Engineer: This site on a phage protein from Veillonella mixes arginines and a lysine with glutamates, a histidine and a tyrosine. A binder has to compete with water for those groups while fitting across helices and loops. Ours is a 93-residue minibinder.

Target: MKKIKCDWFGEGEELYFNIMRLAEFEKAIGRPIQRLFIEGFFLDDLFIAYEIGLRHEGRRKPQFYINKIQELMDSKDLSIGELIAPVQKALIASGVAGKQAYYGMFPEELTDDEKDELEAEESAKN

Starting binder: DRDLDELIEVFREAYEAVADNGSDFEEELELNGRTVDFEAYDLGDEIRFVIEFDDDGDDDDDELIEEATKQAFKIAEADDDSGRRHVLRFRRR

Analyst: All structures and outcomes here are computed predictions, with no binding measurements behind them. Initially, the binder's Y41 lies against target R55 and H56, and its L43 against target K3, Y16 and H56. Salt bridges join binder E26 to target R59, binder D45 to target K3, and binder R48 and R89 to target E57.

Engineer: What do E39Q, Y41V and D42S do to the binder's second strand?

Analyst: Predicted binding is greatly reduced. E39 rested against target R59, and Y41 hydrogen-bonded to R59 and the R55 backbone, while D42 hardly reached the target. The variant has no reliable pose. Losing the charge or the ring could explain that, but the substitutions aren't separated.

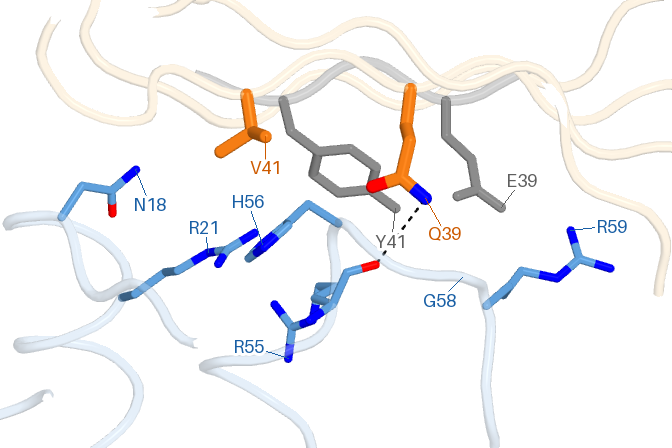
Binder Y41V and E39Q near target R55, H56 and R59, with old side chains gray, new ones orange and target residues blue. Each close-up shows one of several predicted models, with close polar atoms joined by dashes; some don't hold up in repeat predictions, and the text doesn't count them.

Engineer: How about E39V, L43P and R91K?

Analyst: They sharply reduce predicted binding, leaving no trustworthy placement. Proline may distort the loop where L43 met target K3, Y16 and H56. However, the acid beside target R59 and the arginine against target G58 change too.

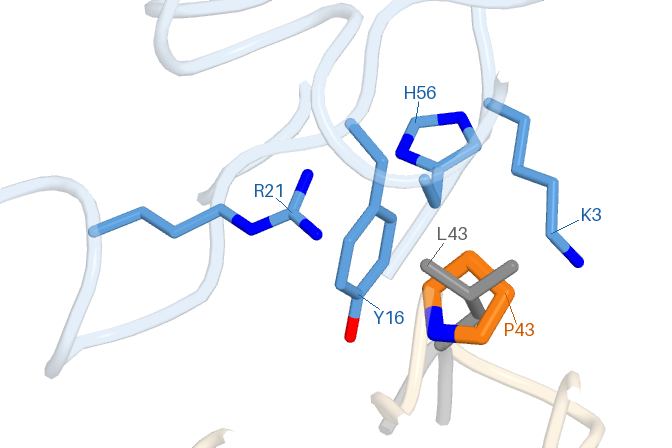
Binder L43P, overlaid on the earlier pose, with target K3, Y16 and H56.

Engineer: And E26D on the first strand, with L43Y and D45Y in the loop?

Analyst: Again predicted binding is much reduced, and the pose is uncertain. The tyrosines add bulk, and one removes the charge that paired with target K3. E26D shortens the reach toward target R59. Any of these might contribute.

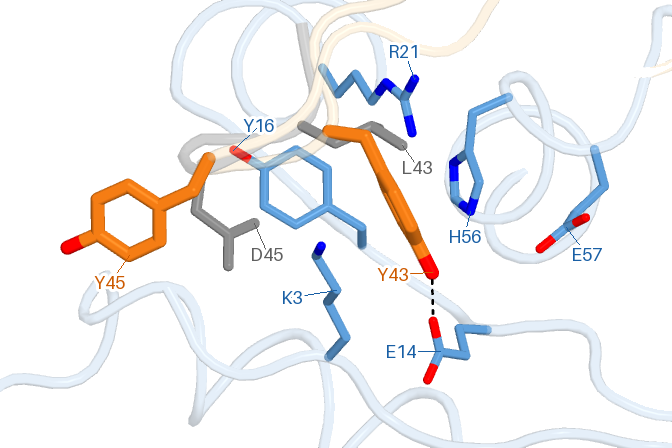
Binder L43Y and D45Y beside target K3, Y16 and H56.

Engineer: What does Y41F do alone?

Analyst: Predicted binding is essentially unchanged. Phenylalanine still packs against target R55 and H56, though tyrosine's hydrogen bonds vanish. Binder E39 and R48 gain salt bridges to target R59 and E14 respectively, while R91 leaves target G58. The hydroxyl seems dispensable, but the working design stays the starting one.

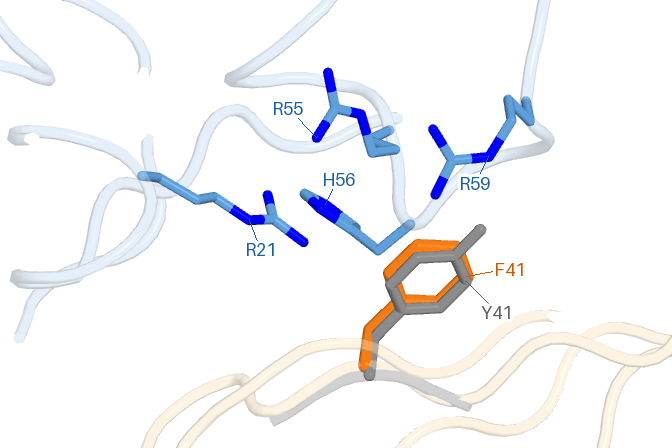
Binder Y41F with target R55, H56 and R59.

Engineer: Suppose the substitutions are D42W, E46R and E52R, on strands two and three.

Analyst: Predicted binding is heavily reduced. The originals only graze the target, D42 at Y16 and N18, E46 at K3 and E52 at R59, so lost contacts explain little. No dependable pose emerges, perhaps because arginines replace acids near positive target groups.

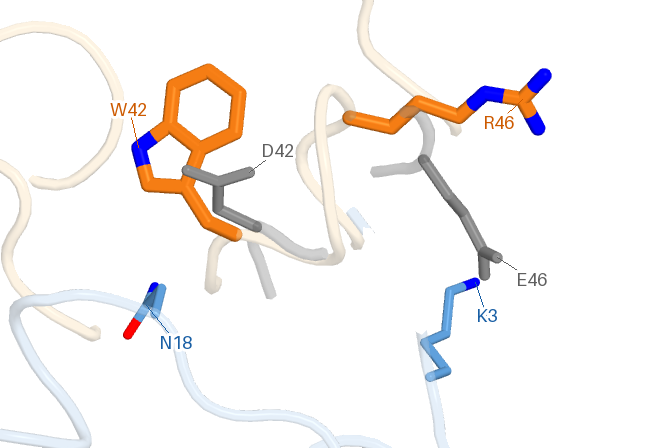
Binder D42W and E46R near target K3 and N18.

Engineer: What about Y41E, E46A and E52K?

Analyst: That trial greatly reduces predicted binding, with no settled pose. Glutamate might seem suited to the target's arginines, but it lacks the flat face that covered R55 and H56. The accompanying loss of acids at 46 and 52 clouds the cause.

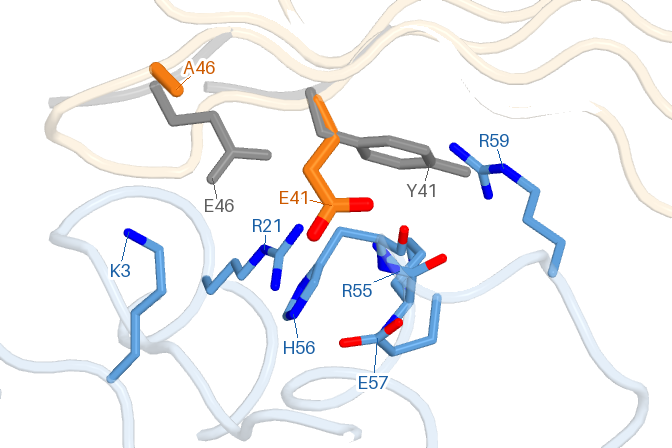
Binder Y41E and E46A, superimposed on the earlier pose, with target K3, R55, H56 and R59.

Engineer: How do Y41D, D42T and R89K fare?

Analyst: Predicted binding is reduced just as broadly by this set, and the binder can't be placed reliably. Aspartate offers little packing surface, and lysine may not reproduce R89's salt bridge with target E57. Neither effect is isolated.

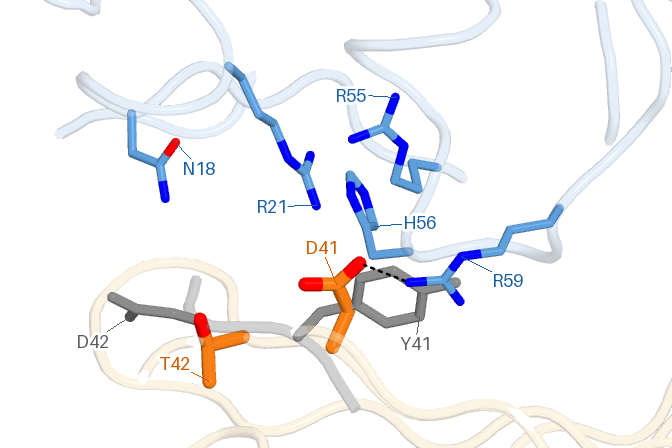
Binder Y41D and D42T near target N18, R55 and H56.

Engineer: Take E39A, L43H and R91Y together.

Analyst: The result is much reduced predicted binding and no convincing pose. Alanine removes most of the side chain touching target R59, histidine puts a polar ring where leucine packed, and tyrosine changes the surface facing target G58. The loss belongs to the combination.

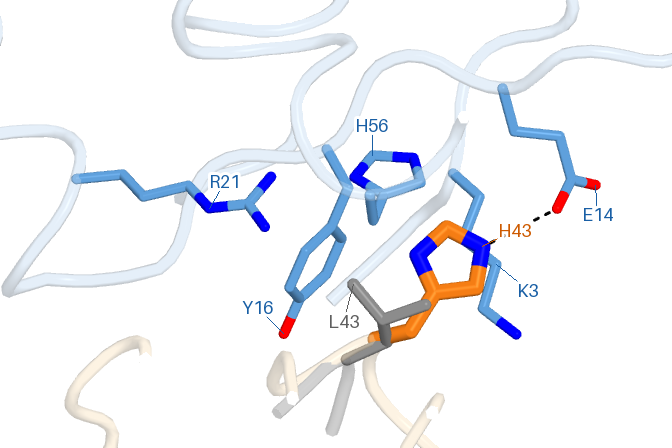
Binder L43H among target K3, Y16 and H56.

Engineer: Y41I keeps a hydrophobic side chain. What happens?

Analyst: On its own it sharply reduces predicted binding, and no credible pose remains. Since phenylalanine is tolerated, I infer that target R55 and H56 favor a flat aromatic face, which branched isoleucine can't supply. That also fits the trials containing valine, glutamate and aspartate here.

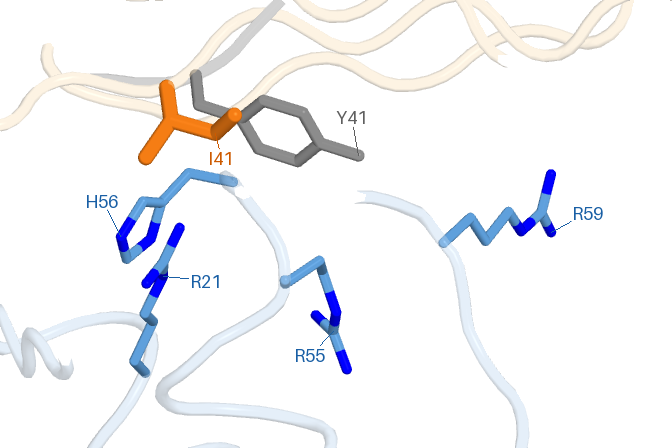
Binder Y41I facing target R55 and H56.

Engineer: And Y41K with D45M and R48E?

Analyst: Predicted binding is strongly reduced, leaving the arrangement unresolved. The ring goes, methionine can't form D45's salt bridge to target K3, and R48E puts an acid opposite target E57. Each is a plausible cost.

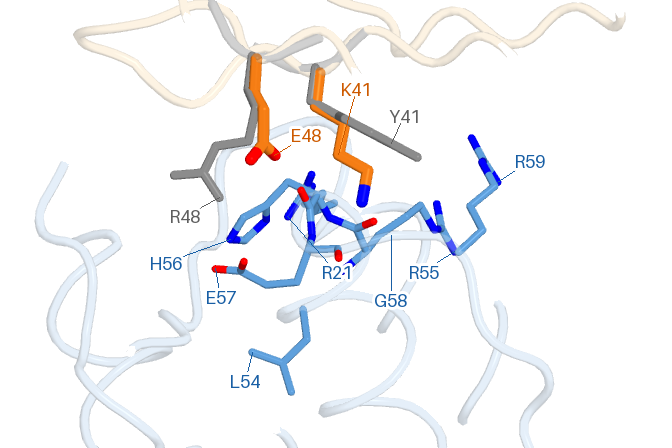
Binder Y41K and R48E, laid onto the earlier pose, with target R55, H56 and E57.

Engineer: What comes of R34K, E52M and R91K, on strands two, three and four?

Analyst: Predicted binding is improved, and this becomes the working design. M52 packs against target G58, where E52 had only brushed R59. K91 gives up G58 for salt bridges with target E13 and E57, though it remains near the positive R60. Position 34 has no lasting contact either way.

Binder E39 also gains contact with G58 and a hydrogen bond to the R59 backbone, while Y41's bond to R59 and R89's bridge to E57 disappear. Methionine plausibly suits the exposed backbone at a glycine, but no single substitution can take the credit.

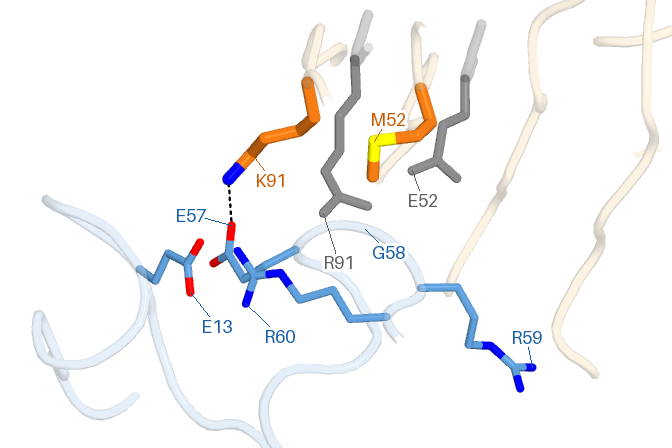
Binder R91K and E52M with target E13, E57, G58 and R60.

Engineer: On that design, what do E26A, L43W and R48Q do?

Analyst: They greatly reduce predicted binding, and the pose becomes unreliable. E26 paired with target R59, and R48 with target E14 and E57. Neutral replacements can't make those salt bridges, and tryptophan may crowd leucine's place.

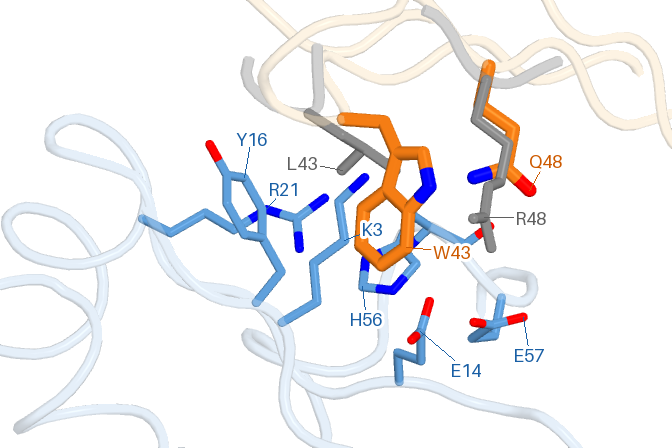
Binder L43W and R48Q near target E14, Y16, H56 and E57.

Engineer: What about D59P, in the binder's second helix?

Analyst: Predicted binding is much reduced. Neither residue steadily touches the target, yet binder E39 and M52 lose target G58, and K91 loses E13, although binder R85 gains a hydrogen bond to the E57 backbone. Proline may disturb the helix and shift the sheet, but that is inference.

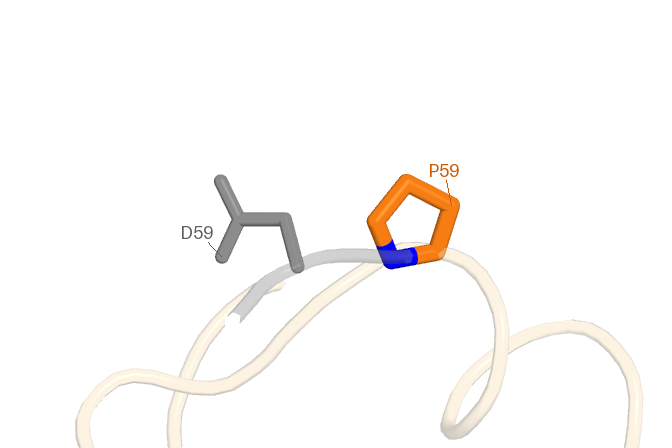
Binder D59P, with the old binder laid onto the new pose and no target residue close enough to draw.

Engineer: How does E26D behave by itself?

Analyst: It leaves predicted binding about unchanged. The shorter acid still forms the salt bridge with target R59, suggesting that either length serves, and that the tyrosines mattered more in its earlier combination. The working design keeps E26.

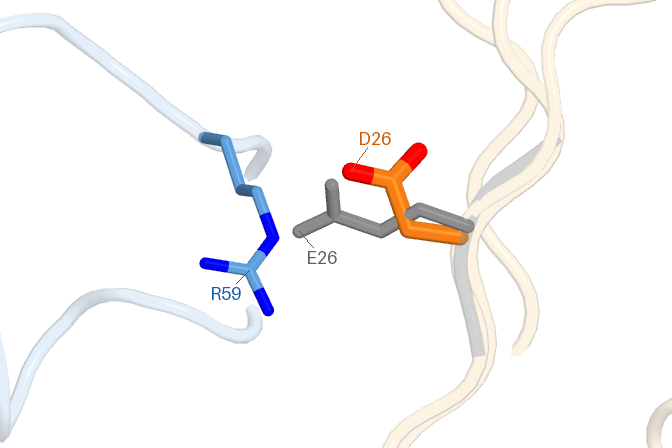
Binder E26D beside target R59.

Engineer: And E39L alone?

Analyst: Predicted binding is reduced by a wide margin. Glutamate packed against target G58 and R59 and hydrogen-bonded to the R59 backbone. Leucine scarcely reaches R59 and has no side-chain acceptor, which probably accounts for the loss.

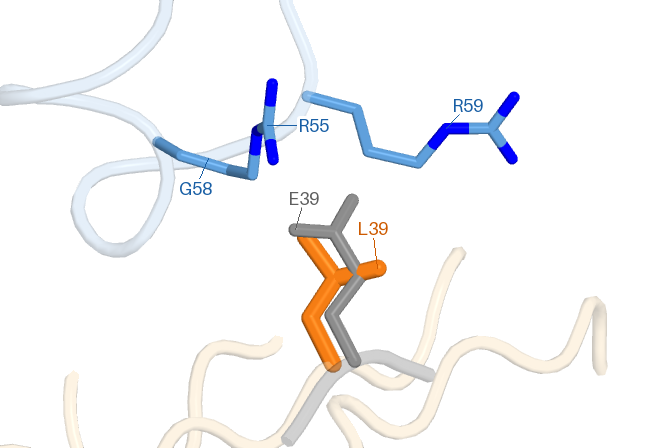
Binder E39L with target R55, G58 and R59.

Engineer: What follows from E39Q, L43W and R93H?

Analyst: Greatly reduced predicted binding, with no dependable pose. R93, at the end of strand four, only skimmed target R59. Glutamine can still hydrogen-bond but lacks E39's charge, and tryptophan is far bulkier than L43, so the cause stays ambiguous.

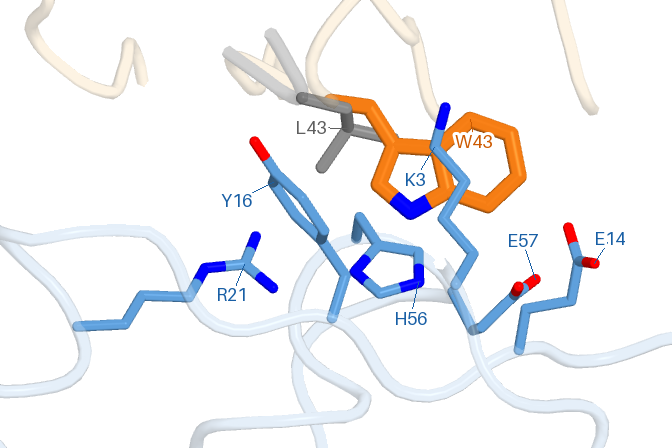
Binder L43W near target K3, Y16 and H56.

Engineer: What does a ring do at 39, as in E39Y?

Analyst: Predicted binding is reduced, though less than with leucine. Tyrosine lies against target R59 but loses the backbone hydrogen bond and the G58 contact. Packing seems to replace only part of what glutamate provides.

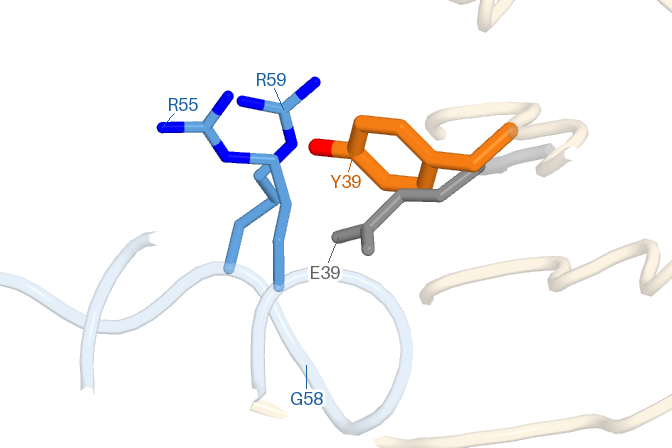
Binder E39Y against target R59, with G58 nearby.

Engineer: And R48N on strand three?

Analyst: That reduces predicted binding. Arginine packed on target H56 and formed salt bridges with E14 and E57. Asparagine instead hydrogen-bonds to the H56 backbone, apparently too little to make up for the lost reach and charge.

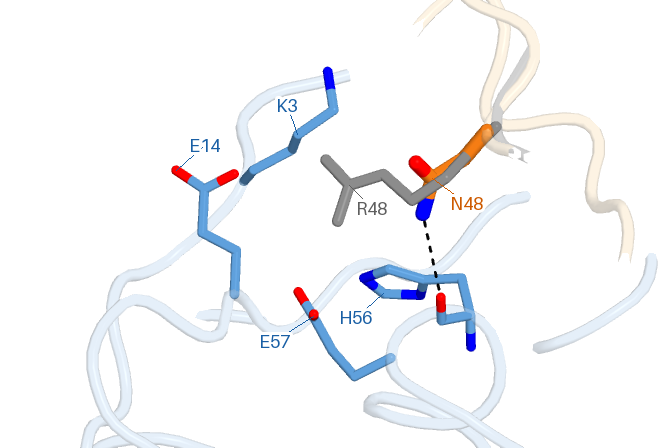
Binder R48N with target E14, H56 and E57.

Engineer: What does V18A do in the binder's first helix?

Analyst: Predicted binding is improved, so it joins the working design. Neither valine nor alanine holds a target contact. Nearby, the backbone of binder G22 gains a hydrogen bond to target N18, and binder D24 packs against target R21 and forms a salt bridge with it. Binder E39 loses G58, and K91 loses E13. The smaller side chain may let the following loop settle against the target.

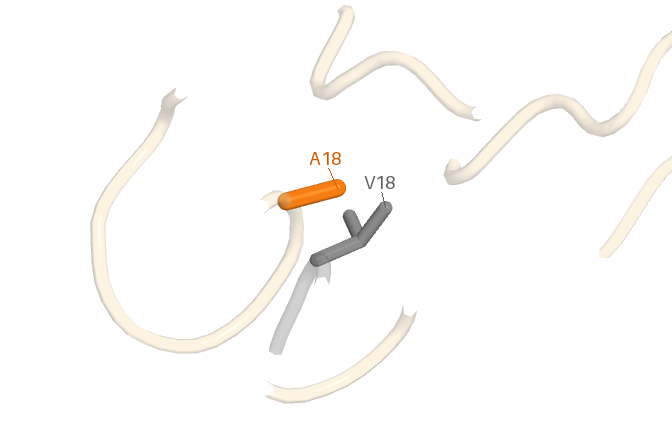
Binder V18A, with no target residue near enough to be shown.

Engineer: Which design comes out best overall?

Analyst: The one carrying V18A, R34K, E52M and R91K. Its predicted binding is greatly improved over the start, and its interface is modelled with confidence.

Final binder: DRDLDELIEVFREAYEAAADNGSDFEEELELNGKTVDFEAYDLGDEIRFVIMFDDDGDDDDDELIEEATKQAFKIAEADDDSGRRHVLRFKRR

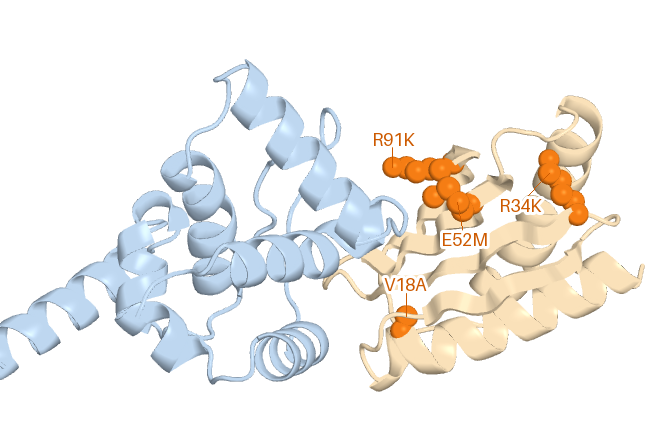
The whole final complex, with the target pale blue, the binder pale orange and side chains that differ from the start as orange spheres.

Engineer: So what does this target want from a binder?

Analyst: The predictions favor an aromatic ring at binder 41 against target R55 and H56, glutamate at 39 for the R59 backbone, and arginine at 48 for H56 and E57. Either acid at 26 serves target R59.

The final model also has binder L43 packing on target K3, Y16 and H56, D45 pairing with K3, and D24 with R21 and R55. Binder M52 covers target G58, R89 and K91 engage E57, and the G22 and G44 backbones bond to N18 and Y16. None of these is tested alone, though every combination replacing L43 fares poorly.

Away from the interface, the predictions favor alanine over valine at binder 18. They argue against proline at binder 59, nonaromatic residues at 41, and trading the charged side chains at 39 and 48 for neutral ones.